A phenylalanine on an exposed helix sits in the middle of this site on the ribonuclease P protein component of Chromobacterium violaceum. It belongs to a hydrophobic patch, with small polar residues on one side and many lysines and arginines around the edge. The binder is an 89-residue minibinder. Every structure and binding effect here comes from a model that predicts complexes and scores their interfaces; nothing is measured.

Target sequence: MSAYRFRRAHRLLKTDEFSSVFSLRQQRSNAFFQVFARPNGLDHARVGLVVGKKVAKRAVRRNYIKRCVREWFRLNQQGLDGVDYVVRAKTAFTREQRAEAVTALQALFAKLARCRASSSS

Starting binder: SELESVRERLSFLREILKEFQESGFSDEAAKKLKAIVKEKYEEAGWNYEDFEQASPDDDEGETEADILVLNLQFSIIDIEARRDELENQ

In silico complex, binder last:
Amino acid sequence: MSAYRFRRAHRLLKTDEFSSVFSLRQQRSNAFFQVFARPNGLDHARVGLVVGKKVAKRAVRRNYIKRCVREWFRLNQQGLDGVDYVVRAKTAFTREQRAEAVTALQALFAKLARCRASSSS
Amino acid sequence: SELESVRERLSFLREILKEFQESGFSDEAAKKLKAIVKEKYEEAGWNYEDFEQASPDDDEGETEADILVLNLQFSIIDIEARRDELENQ
Repeated sequence: MSAYRFRRAHRLLKTDEFSSVFSLRQQRSNAFFQVFARPNGLDHARVGLVVGKKVAKRAVRRNYIKRCVREWFRLNQQGLDGVDYVVRAKTAFTREQRAEAVTALQALFAKLARCRASSSS
Repeated sequence: SELESVRERLSFLREILKEFQESGFSDEAAKKLKAIVKEKYEEAGWNYEDFEQASPDDDEGETEADILVLNLQFSIIDIEARRDELENQ
């Protein structure tokens, strides 16, 4: 069930739509992550998670990083609707660094929200 | 020079992305174009690990086409940034 649901989400977020996320160059980055975003006109978010071999050579480490990011998205989906995201890991992190990495991810999305809201400060 | 090498790589990857887009991002084209990129990197002495920005690590739905477009887009973005740095020296 979950594997089918994930593959259906990828089919709905076609390869040309992955490519289109980069066309607006709307992105934020820090030491742990880079996030690209593009409005999608849907009532839900779509997300691509990217961890390269240069970041973590072992697949179990790349999958750990992807699981951490996916869990954050599940818990925070309400604020993410209507947008396609590509999230790229820039550095690996251990279990000891997980809280720091998740905080860095949250900070990127907080920056995106503040830029839209247009700060008076 | 490094700038000339970076410009050559950028031009090559942009041509591959254009061809991939024109194919409709098919999995068949993805396999063929991936082989072409790998061969070019080896021929030019470029490190193919630098191209491998995304990896198919499990069955969670990423196709060959998804992986190739991500590798192309991230590589182009990184190389554009390096080109800009070299041009501002």

The binder lays its third helix across the patch, where L70, F74 and I77 meet target F22 and its neighbours F18, F36 and V50. Along the same helix, A65, D66, V69 and Q73 line up against target T15 and S19, while the acidic loop before it faces target R62, K66 and R70. Each candidate is made from the best design so far, called the working design, and compared with it.

The first candidate, G61Y+E80Q, leaves predicted binding about the same and is not kept. The binder's glycine has no steady contact, whereas tyrosine rests on target L49 and V50 and hydrogen bonds to the L49 backbone. Meanwhile, Q80 gives up the salt bridge to target R25. A gain and a loss may cancel, but neither mutation is tested alone.

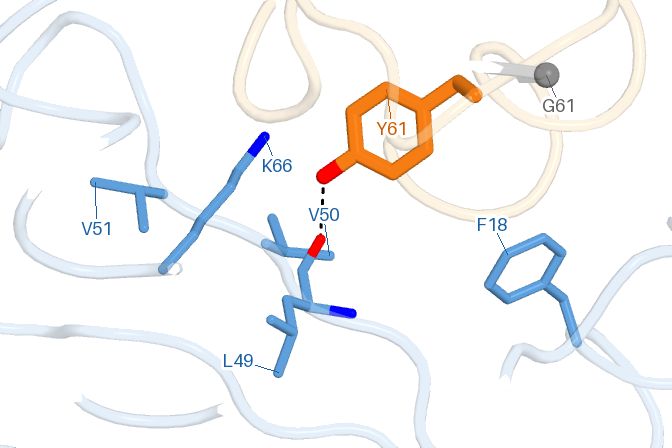
G61Y near target F18, L49 and V50, with the old binder laid onto the new pose, the old residue in gray, the new one in orange and target residues in blue. The close-ups each come from a single predicted structure, whose polar contacts are dashed; the text counts only contacts that most of the models share.

D66Q also comes out about even, so the start remains the working design. Aspartate already hydrogen bonds to target T15 and touches F18. Glutamine stays in contact with both and adds a hydrogen bond to the target L13 backbone, without any evident benefit.

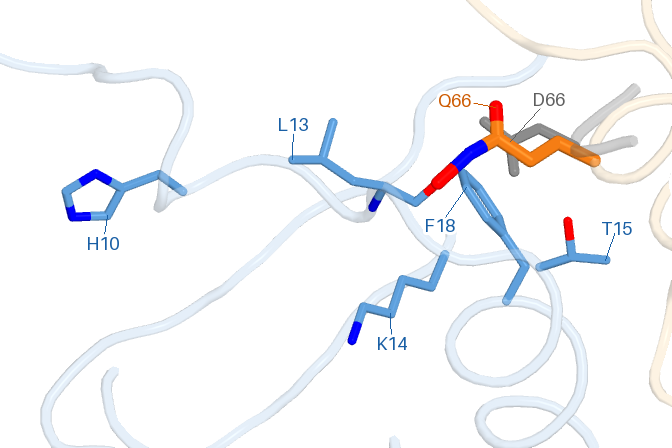
D66Q beside target L13, T15 and F18.

Q73H is predicted to improve binding and is carried forward. Like glutamine, histidine hydrogen bonds to target S19 and lies against F22, but it also packs against S19. A flat, less flexible ring probably fits this spot more snugly while still supplying a polar partner for the serine.

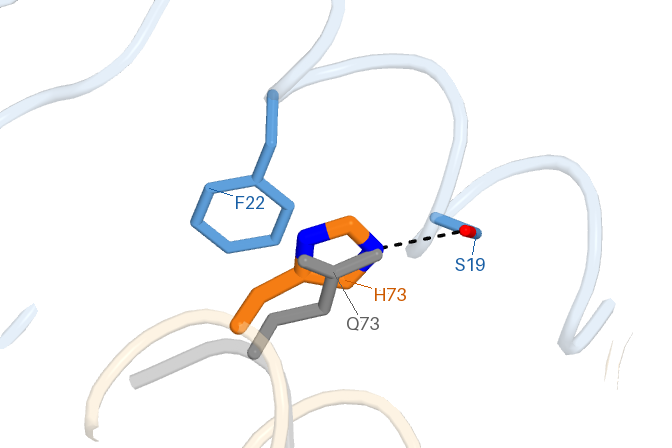
Q73H with target S19 and F22.

With I77L, predicted affinity hardly moves, and isoleucine stays. Both side chains cover target F22 and F36, and leucine also reaches R25. This edge of the patch seems indifferent to where the side chain branches.

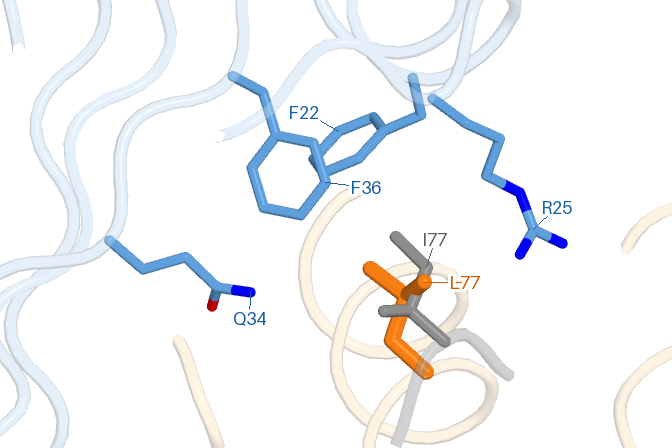
I77L among target F22, R25, Q34 and F36.

V69A is expected to be a weaker binder and is dropped. Valine spans target T15 and S19, but alanine reaches only T15. Binder F25 also loses touch with target S19, and binder I77 with target F22. Removing two methyl groups likely loosens the packing along the target helix, despite a new salt bridge from binder D59 to target R7.

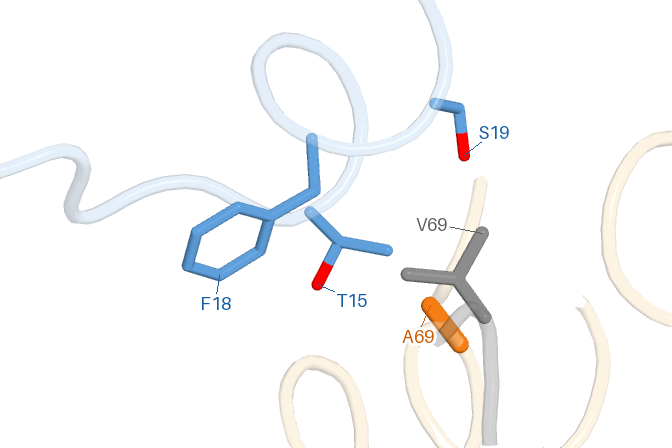
V69A facing target T15, F18 and S19.

E62Y+V69A scores about level with the working design and is not adopted. A69 now only grazes target T15. However, where binder E62 hardly meets the target, tyrosine leans on target F18 and hydrogen bonds to the L49 backbone. Since V69A alone is unfavorable, the tyrosine appears to make up the difference.

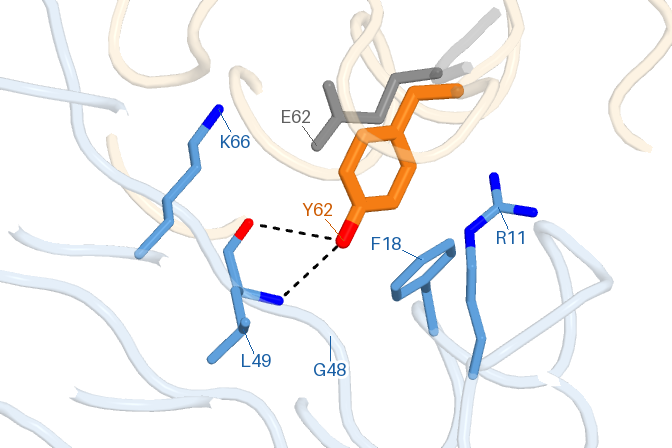
E62Y near target F18, G48, L49 and K66.

For V69T+H73Y, predicted affinity falls sharply, and both mutations are discarded. Threonine hydrogen bonds to target T15 but lacks valine's contact with S19. Tyrosine touches target T15, S19 and F22 without histidine's hydrogen bond to S19. The pose shifts, pulling binder F25 off target D16 and S19 and separating binder D57 from target R62. The larger ring may be too bulky here, though the two effects cannot be separated.

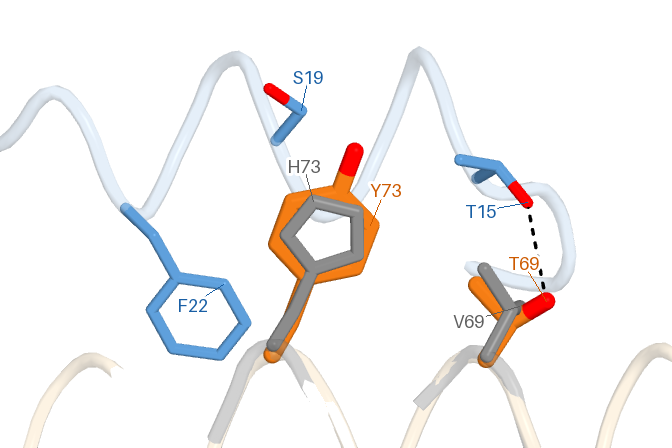
V69T+H73Y against target T15, S19 and F22, with the old binder laid onto the new pose.

S55W+A65Y is far inferior by the score, leaving the working design unchanged. Tryptophan lies against target K53 and R62, which serine only brushes, and the salt bridge from binder D57 to R62 disappears. Tyrosine, for all its size, makes less contact with target T15 than alanine does. Either bulky residue could be disturbing the fit.

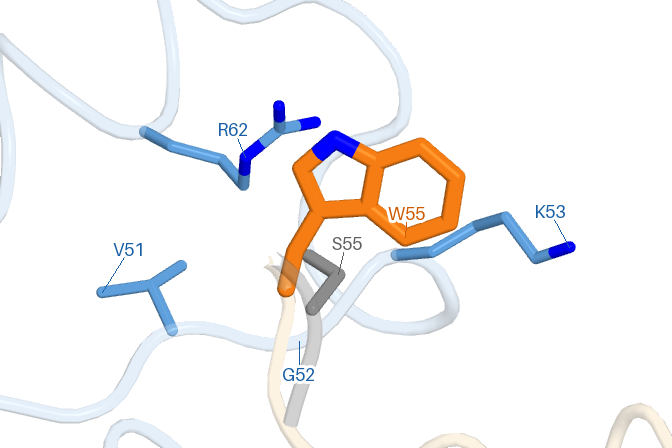
S55W beside target V51, G52, K53 and R62.

A65Q has essentially no predicted effect and is not retained. Glutamine sits against target T15 as alanine does. The binder loop trades some contacts, with D57 switching from target R62 to R70, for no net gain.

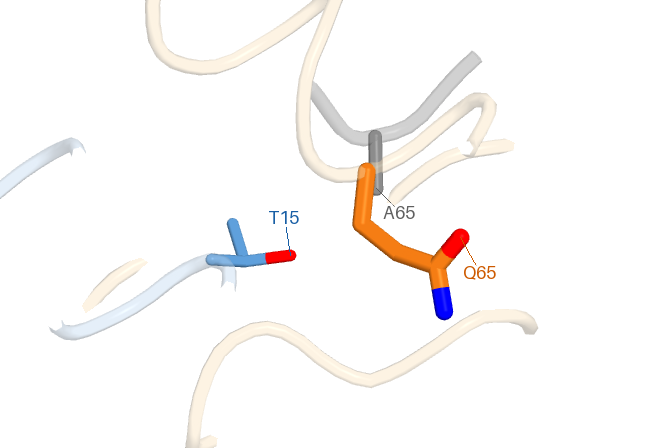
A65Q next to target T15.

A65S likewise makes little difference to predicted binding, so alanine stays. Serine preserves the contact with target T15. The position evidently tolerates a small or flexible polar residue without profiting from it.

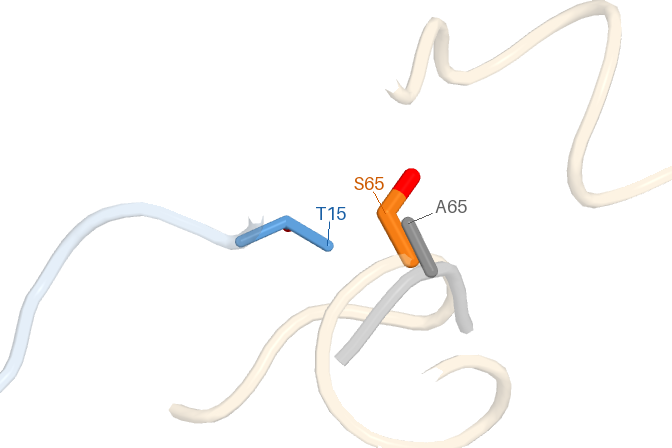
A65S next to target T15.

The predicted effect of D66T is positive, and it joins the working design. Threonine keeps the hydrogen bond to target T15 and the contact with F18, and its backbone now bonds to T15 too. Glutamine also makes that backbone bond without helping, so the likelier explanation is that a compact, uncharged hydroxyl side chain suits the space beside the target's aromatic ring.

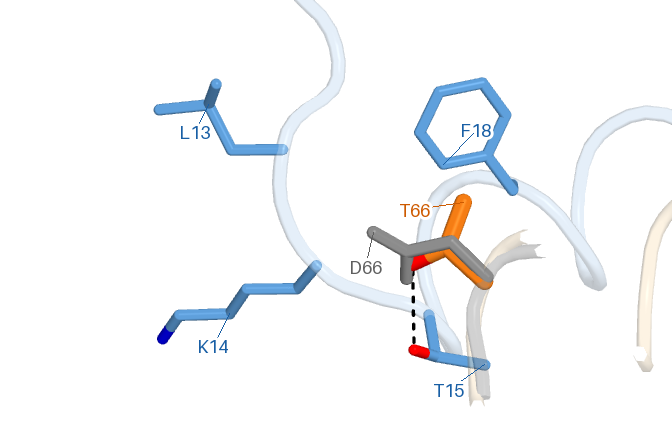
D66T with target L13, K14, T15 and F18.

L70I+F74L is expected to be a stronger binder, and both mutations are kept. Isoleucine touches the same target residues as the leucine it replaces: F18, F22 and V50. L74 holds on to target F22, F36 and R88 but gives up V50 and V86. Nearby, binder H73 gains target S23, and binder I77 exchanges target F22 for R25. The helix may settle better with less bulk beneath it, but neither mutation can be credited individually.

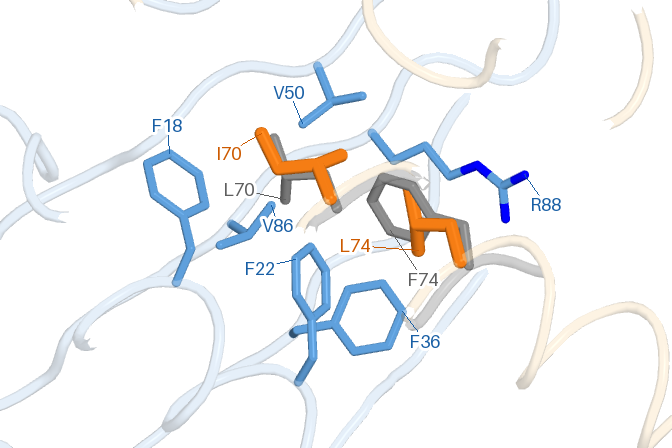
L70I+F74L over target F18, F22, F36, V50, V86 and R88.

F25K+D59R is predicted to impair binding and is set aside. Binder F25 covers target T15, D16 and S19; lysine keeps T15 and forms a salt bridge with D16, but leaves S19, as does binder V69. Binder D59 only skims target R11, and arginine finds no stable partner. Lost aromatic packing could be responsible, as could added positive charge facing a basic surface.

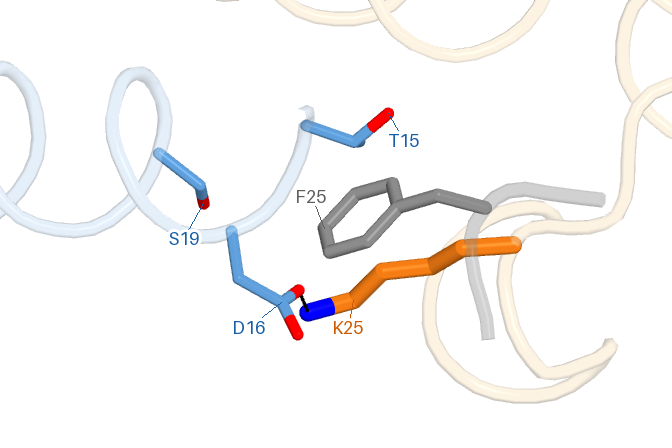
F25K beside target T15, D16 and S19.

Q21E+E62Y is slightly superior by the score and becomes the working design. Binder position 21 scarcely reaches target S19 with either side chain. Y62 replaces a largely idle glutamate, packing against target L13 and F18 and hydrogen bonding to the L49 backbone. Binder D59 gains a salt bridge to target K66, while binder S55 loses its hydrogen bond to target R62. The tyrosine is the more plausible contributor, given its behaviour alongside V69A, but Q21E cannot be excluded.

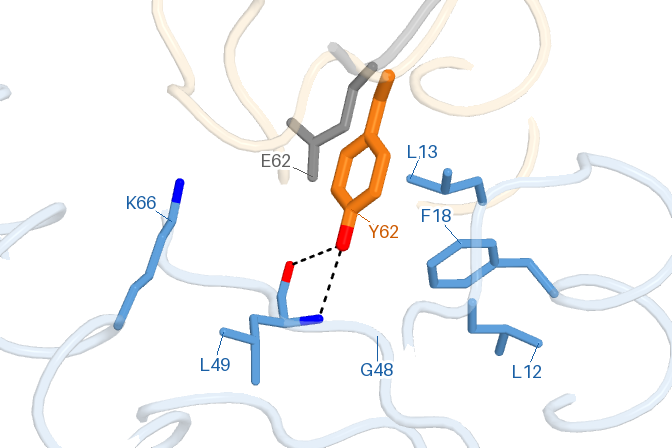
E62Y among target L13, F18, L49 and K66.

T66S leaves predicted affinity about where it is, and threonine is retained. Serine reproduces the hydrogen bonds to target L13 and T15 and the contact with F18, although binder D50 loses its salt bridge to target K54. This suggests that the small hydroxyl side chain matters more than threonine's extra methyl group.

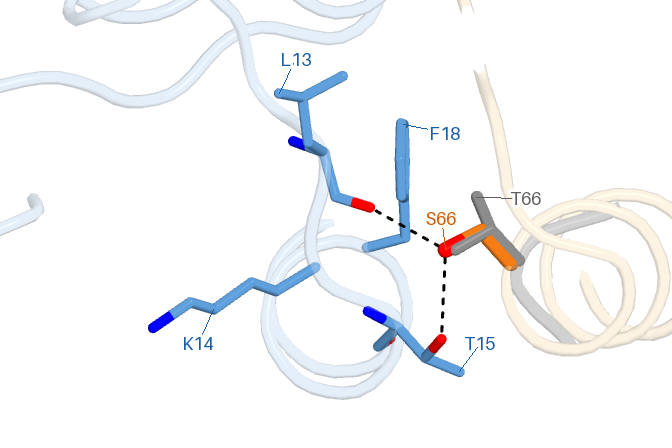
T66S with target L13, K14, T15 and F18.

For L74E, the predicted effect is slightly negative, so leucine stays. Glutamate forms a salt bridge with target R88 and touches F22 and V50, but loses F36. Binder Q53 no longer hydrogen bonds to R88, and the salt bridges from binder D50 and D59 to target K54 and K66 go too. The new charge pair probably does not quite repay these losses and the cost of putting a carboxylate on a hydrophobic patch.

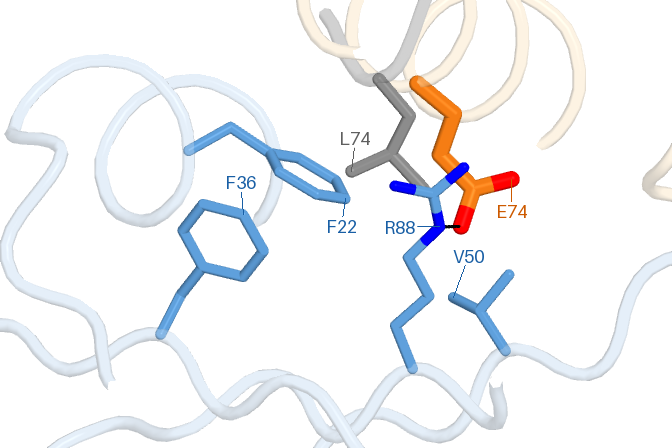
L74E facing target F22, F36, V50 and R88.

The best design overall carries Q21E+E62Y+D66T+L70I+Q73H+F74L. It is expected to be a far stronger binder than the start, and its interface is predicted with confidence.

Final binder: SELESVRERLSFLREILKEFEESGFSDEAAKKLKAIVKEKYEEAGWNYEDFEQASPDDDEGYTEATILVINLHLSIIDIEARRDELENQ

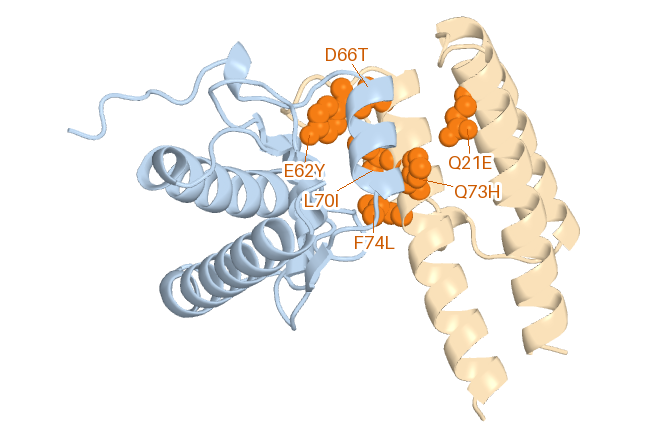
The whole final complex, with the target in pale blue, the binder in pale orange and side chains that differ from the start as orange spheres.

For this target, the predictions favor a helix with medium-sized aliphatic residues at binder positions 70, 74 and 77, covering target F18, F22, F36 and V50. Along target T15 and S19, they favor threonine or serine at binder position 66, valine at 69 and histidine at 73, with alanine, serine or glutamine at 65. In the flanking binder loops, the preferred design keeps F25 against the target helix and places Y62 where it can reach both target F18 and the L49 backbone. Binder acids at 50, 57 to 60, 78 and 80 pair with the basic rim, though these are not tested one by one.

The predictions argue against shrinking binder position 69 to alanine and, more mildly, against glutamate at 74. They also disfavor large aromatics at 55 and 65, threonine at 69 with tyrosine at 73, and positive charges at 25 and 59, each seen only as a pair. Extra contacts often bring no predicted gain here, and the modelled preference is for side chains that match the size and polarity of the spot they occupy.